# Editing a minibinder against a DUF1059 domain-containing protein

The target was a DUF1059 domain-containing protein from Pseudomonadota.

Target sequence: MARQFIDCREFPSDSKCTIAISADSQEELMEAAVQHAVAVHGAKDTPEFREEVRRSMHAGTPPLKVA

Starting binder sequence: SSIDRIIFRLLALSEKIAEKVRRELEGLLRNRFDVKKLKARGKTIEIIVYPGKKAYEVITMMILYVERNKEYGISMVIDLLTKEDN

The predicted pose of the binder on its target:
Amino acid sequence: MARQFIDCREFPSDSKCTIAISADSQEELMEAAVQHAVAVHGAKDTPEFREEVRRSMHAGTPPLKVA
Amino acid sequence: SSIDRIIFRLLALSEKIAEKVRRELEGLLRNRFDVKKLKARGKTIEIIVYPGKKAYEVITMMILYVERNKEYGISMVIDLLTKEDN
């Protein structure tokens, strides 16, 4: 059971996103990241988008950094 | 959802902003979620929530809070910890 994270700062966005999400379950990480993108960034929950999110996952835990 | 607890770690522009954020978040979270920790230390705020079935509600609320208060200059890391069998 390895922790993974998604860092919203890596995605191009008109609104500067300063959020990263880490989880010890890829399924929970995917759901949280997709909900964030749909609710905040106007993304559509499609298989193609979910594959993009999956490819953006990193092993480990993101550092807390100044925006 | 299999999420057991969520740790929110926020970094604000200043200690003064961090304390303001702590107080605002206490008001938003206190009576809606099971908050185990909500403390500011320097420019950082650490929050531990046991969300029960409301995990995505508190995640969304925290994300929107950060987005709606851009002047606070907040960076946030959300740690999702799932249940472990023992």

All structures and the effects of all edits came from computational predictions, not from measurements.

## 1. Candidate E67M

E67M left predicted affinity about the same, and the starting design remained the parent. In the binder's second helix, E67 had only grazed target S15 and V40. Methionine rested more fully against V40, a reasonable nonpolar pairing that brought no clear benefit.

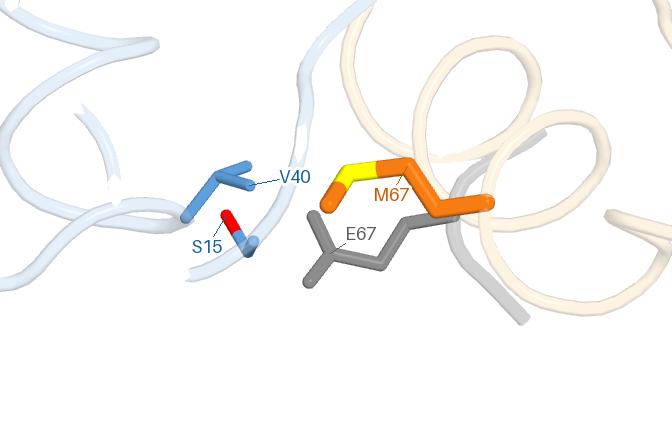
E67M beside target S15 and V40, with the old side chain in gray, the new one in orange and target residues in blue. In every panel, a dashed line is a polar contact in that particular model; the description keeps to bonds found in a majority of the models.

## 2. Candidate T44F

T44F was expected to neither help nor hurt and was not kept. On the binder's third strand, threonine had just reached target L64, whereas the larger phenylalanine lay against it. More hydrophobic contact with this target loop apparently added little from this position.

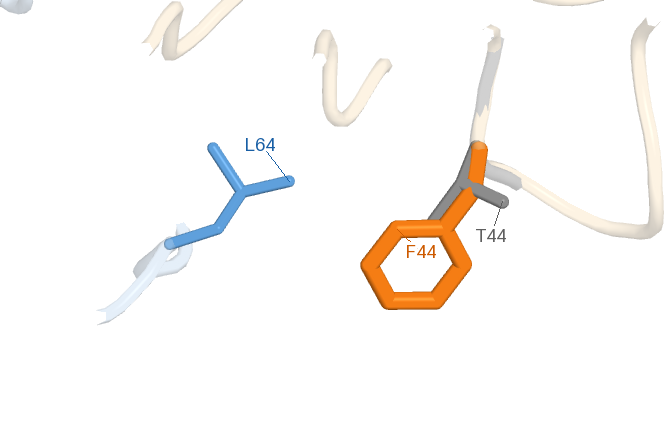
T44F and target L64.

## 3. Candidate I63V/K70Q

I63V/K70Q was about as good a predicted binder as the parent, which stayed in place. In the second helix, binder I63 had touched target I19, H36 and V40, and the shorter valine retained only H36 and V40. Binder loop residue 70 brushed target K16 as either lysine or glutamine. Elsewhere, binder Y56 lost its hydrogen bond to target E28 and binder I78 lost touch with target I19, at no evident net cost.

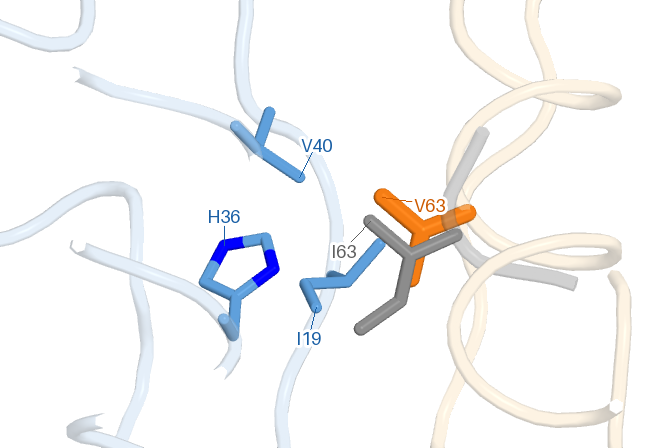
I63V with target I19, H36 and V40.

## 4. Candidate S75N

S75N gave higher predicted affinity and became the parent. On the binder's fourth strand, serine had hydrogen-bonded to the backbone of target K65 and A67, at the end of the chain. Asparagine bonded to target R9 instead. Its amide reaches farther than a serine hydroxyl and can accept a hydrogen bond from arginine, so the change of partner may explain the gain. Binder I78 also lost its contact with target I19.

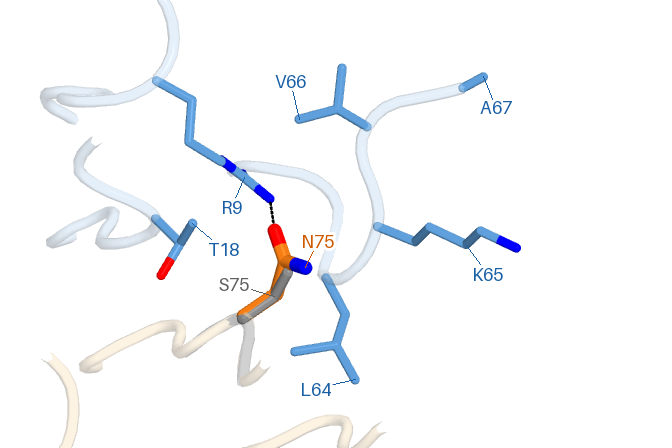
S75N with target R9, T18 and L64 through A67.

## 5. Candidate E67M

On the parent carrying S75N, E67M made no appreciable difference to predicted affinity and was set aside. Binder E67 already sat against target V40 here, so methionine simply took over an existing contact. Binder V66 meanwhile lost contact with target I19.

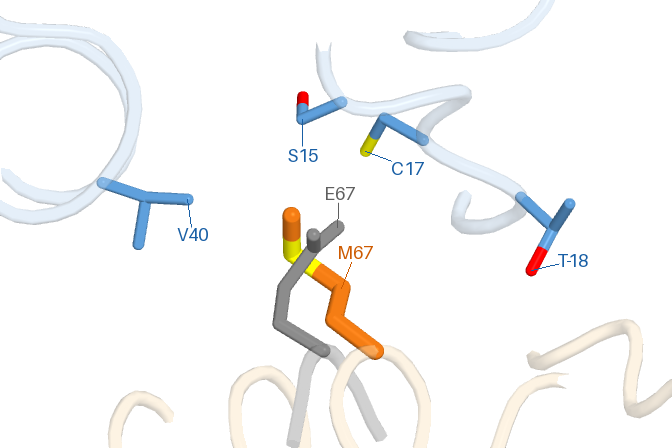
E67M with target S15, C17, T18 and V40.

## 6. Candidate L81F

L81F produced a better predicted binder and was carried forward. The leucine, on the fourth strand, had only skimmed target R3 and D24, while phenylalanine settled against R3. An aromatic ring is a favorable neighbor for arginine's flat, positively charged group, which plausibly contributed.

Other contacts shifted too. Binder D79 lost its salt bridge to target R3, binder Y56 gained a hydrogen bond to the backbone of target E28, and binder T60 and the Y56 backbone bonded to target Q35. The gain may therefore have extended beyond the ring itself.

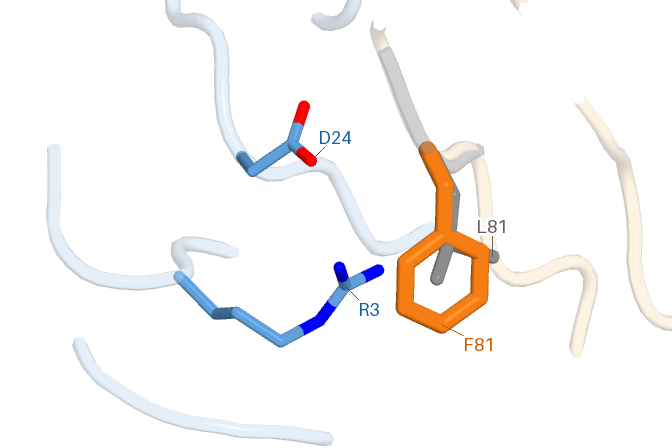
L81F beside target R3 and D24.

## 7. Candidate E67M

Added to S75N/L81F, E67M again left predicted affinity essentially level and was not retained. Methionine preserved glutamate's contact with target V40 and also reached target C17, while the backbone of binder Y56 lost its hydrogen bond to target Q35. As before, a nonpolar side chain at this helix position showed no advantage over an acidic one.

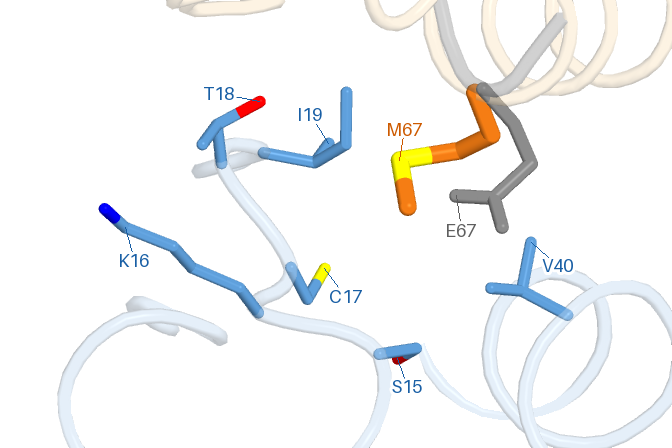
E67M with target S15 through I19 and V40.

## 8. Candidate M76Y

M76Y was expected to hurt, and the parent was kept. Binder M76, on the fourth strand, formed backbone hydrogen bonds with the backbone of target T18 and A20 and leaned against target I19. Tyrosine did the same, so the contacts did not explain the decline. One possibility is that a rigid ring with a polar tip fitted this seam less comfortably than flexible methionine.

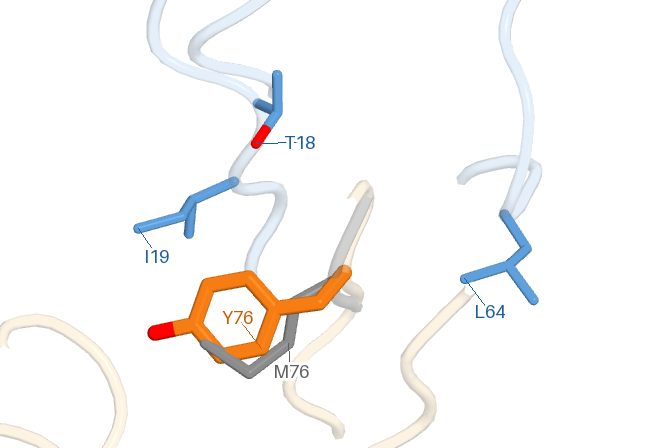
M76Y with target T18, I19 and L64.

## 9. Candidate R5K/T82D

With R5K/T82D, predicted affinity was far lower, and both edits were discarded. Binder residue 5, on the first strand, had no consistent contact with the target in either form. Binder T82, on the fourth strand, had hydrogen-bonded to target D24 through both backbone and side chain and nestled against D24 and E28.

Aspartate lost those interactions and placed a negative charge near target E28. The hydrogen bonds that binder Y56 and T60 had gained with L81F also disappeared, although the salt bridge from binder D79 to target R3 returned. Repulsion and lost bonding at this acidic patch were the likeliest causes, but T82D was not tested alone.

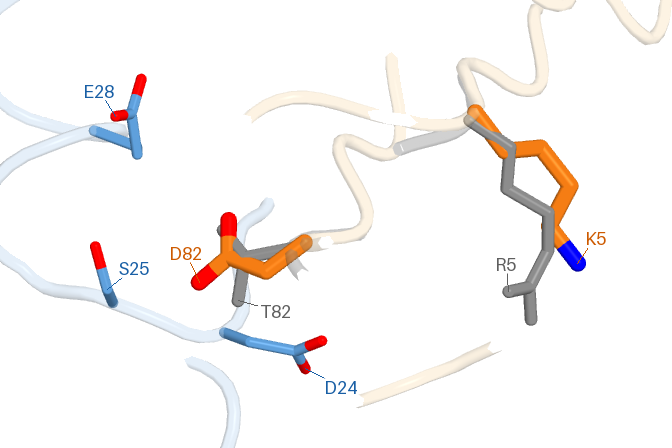
T82D and R5K, with target D24, S25 and E28.

## 10. Candidate D79E

D79E was neither a better nor a poorer predicted binder and was not adopted. The aspartate on the fourth strand had hydrogen-bonded to target S22. The longer glutamate kept the charge but made only glancing contact with target R3 and S22, suggesting that this hydrogen bond was dispensable.

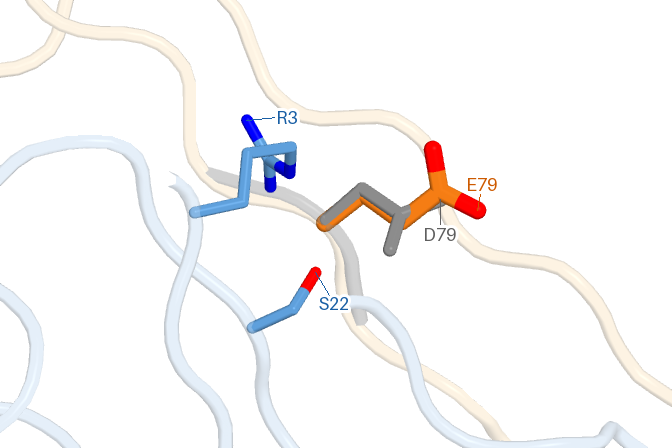
D79E beside target R3 and S22.

## 11. Candidate D79L/D85N

D79L/D85N was expected to help, and both edits entered the parent. Leucine at binder position 79 gave up the hydrogen bond to target S22 and only lightly touched target R3, S22 and T61. In the binder's terminal loop, D85 had lain against target D24, bringing like charges together. Asparagine kept that contact without the charge and hydrogen-bonded to the backbone of target M1 and D24.

Replacing an acid with a neutral hydrogen-bond donor suited this patch chemically and may have driven the gain. Because the edits came together, neither could be credited individually.

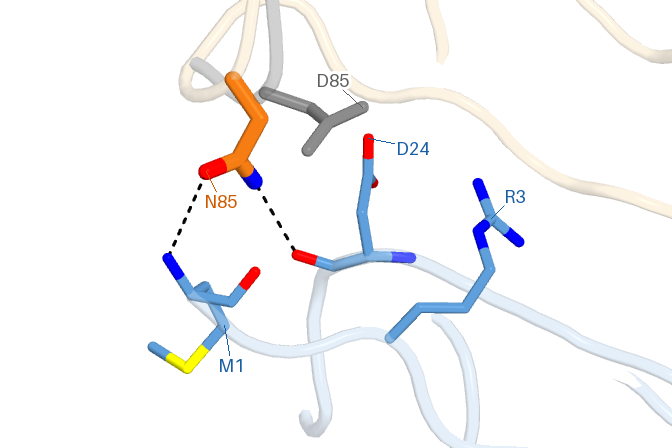
D85N with target M1, R3 and D24.

## 12. Candidate I63S

Predicted affinity was higher with I63S, which became the new parent. Isoleucine in the second helix had rested against target I19 and H36, whereas the small, polar serine hydrogen-bonded to H36. Binder L64 gained contact with target V40, as did binder I78 with target I19. In exchange, binder S2 lost its hydrogen bonds to target E28, and binder Y56 lost its bond to that residue's backbone.

The histidine may have favored a polar partner, and the smaller side chain may have let its neighbors approach. Valine, tried with K70Q on an earlier parent, offered no such hydrogen bond and had shown no gain.

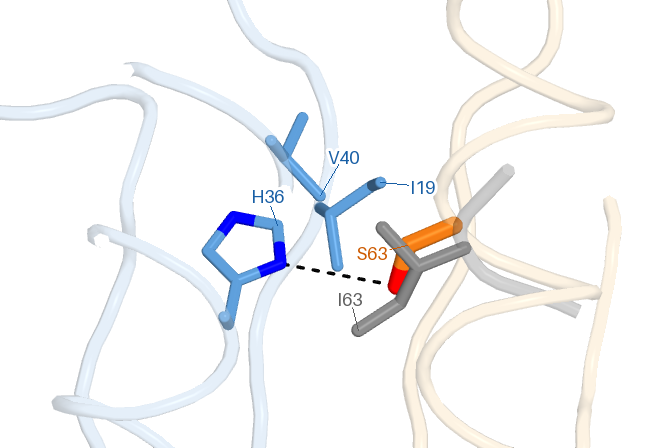
I63S with target I19, H36 and V40.

## 13. Candidate E67D/K70T

E67D/K70T roughly matched the parent in predicted affinity and was not carried forward. Aspartate at binder position 67 still met target V40. Binder K70 had reached from its loop to hydrogen-bond with the backbone of target S15 and K16, but the shorter threonine made no lasting contact. Binder S2 regained its bonds to target E28, so the lysine's bonds were perhaps either minor or compensated for.

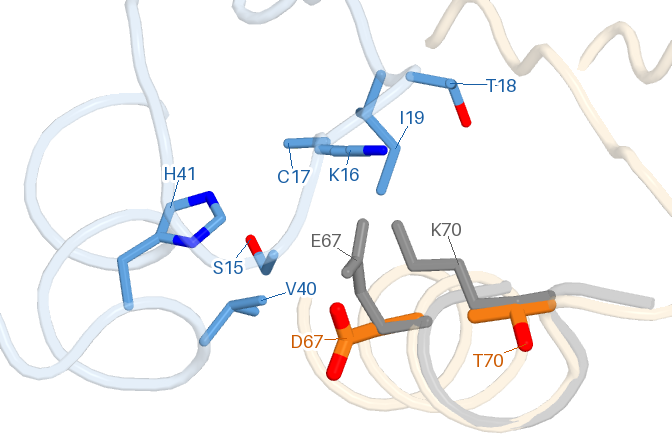
E67D and K70T with target S15 through I19, V40 and H41.

## 14. Candidate L64F/N75T

L64F/N75T was a poorer predicted binder, leaving the parent unchanged. Binder residue 64, in the second helix, contacted target V40 as either leucine or phenylalanine. Threonine at binder position 75 lost the hydrogen bond to target R9 and lay against target L64 instead. Losing R9 as a partner was a plausible cause, given the earlier benefit of S75N, although a cost from the bulkier phenylalanine could not be excluded.

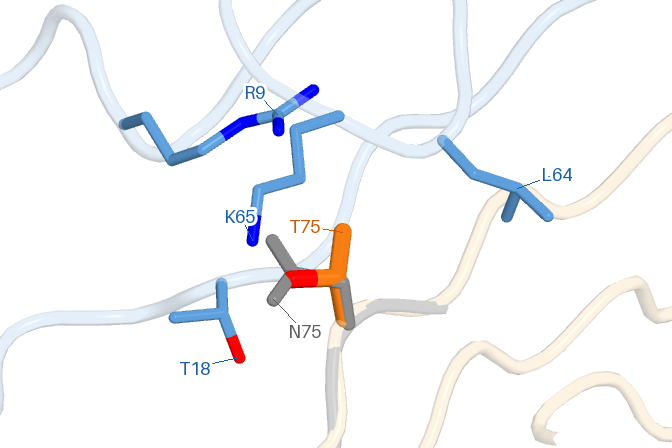
N75T with target R9, T18, L64 and K65.

## 15. Candidate V77I/L80F

V77I/L80F was expected to hurt substantially and was dropped. Both edits enlarged side chains on the fourth strand. Binder V77 had touched target P62 and L64, and isoleucine added P63. Binder L80 had fitted against target I21 and A23. Phenylalanine kept A23 and the backbone hydrogen bonds to target R3 and S22, but traded I21 for A32 in the target's helix.

Extra bulk may have spoiled a close fit along the paired strands, even with their hydrogen bonds intact. The share owed to each edit remained unknown.

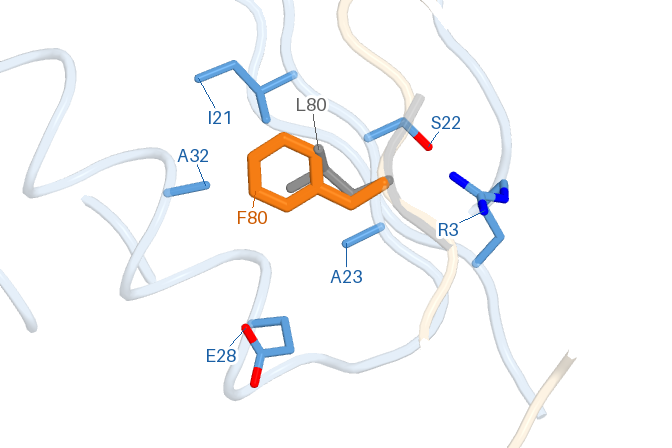
L80F with target R3, I21, S22, A23, E28 and A32.

## 16. Candidate S2N

S2N had little effect on predicted affinity, and the parent stood. Near the binder's N-terminus, serine had been in only marginal contact with target E28. Asparagine sat more fully against it but added no hydrogen bond.

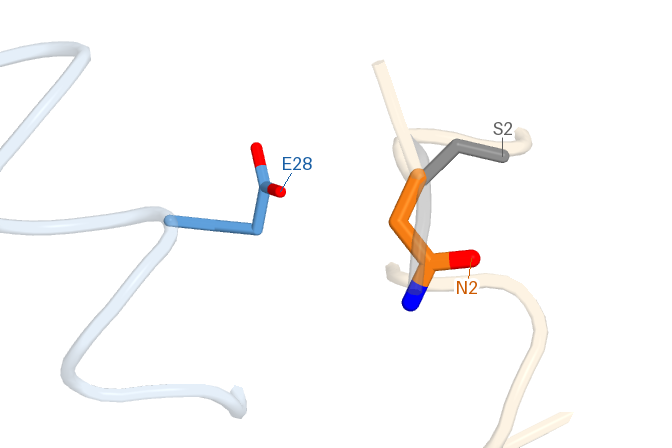
S2N beside target E28.

## The final design

The best design was candidate 12, which carried S75N/L81F/D79L/D85N/I63S. It was a far better predicted binder than the starting design, and its interface was modelled with confidence.

Final binder sequence: SSIDRIIFRLLALSEKIAEKVRRELEGLLRNRFDVKKLKARGKTIEIIVYPGKKAYEVITMMSLYVERNKEYGINMVILLFTKENN

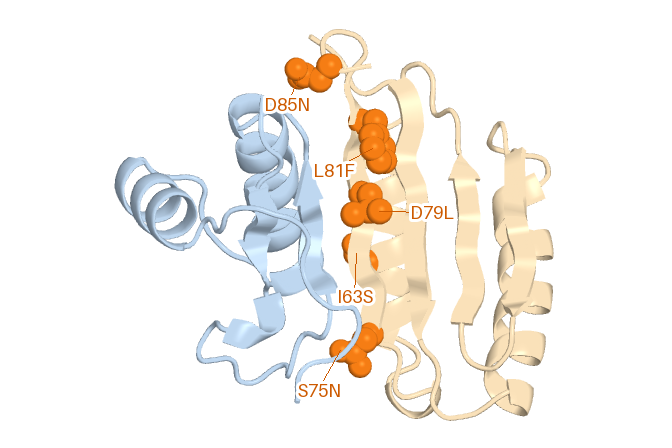
The whole final complex, with the target in pale blue, the binder in pale orange and side chains that differ from the start as orange spheres.

## What this target wants from a binder

The predictions favored a binder strand paired backbone to backbone with target T18, A20 and S22, through binder M76, I78 and L80. Their nonpolar side chains covered target I19, I21 and A23, while binder V77 and L11 met the loop around target L64. Moderate size appeared to suit this strand, since predicted affinity fell with M76Y and fell sharply with V77I/L80F.

Around that core, the favored side chains matched particular partners: an amide at binder position 75 for target R9, an aromatic ring at 81 for target R3, and a small hydroxyl-bearing residue at 63 for target H36. Binder Y56 lay along the target helix at E31, A32 and Q35 and hydrogen-bonded to E28, though it was never varied.

Near acidic target D24 and E28, the predictions favored neutral hydrogen-bonding residues, namely binder T82 and N85. Negative charge there looked best avoided, with the caveat that the evidence came from paired edits. Added hydrophobic contact at binder positions 44 and 67 brought no predicted gain.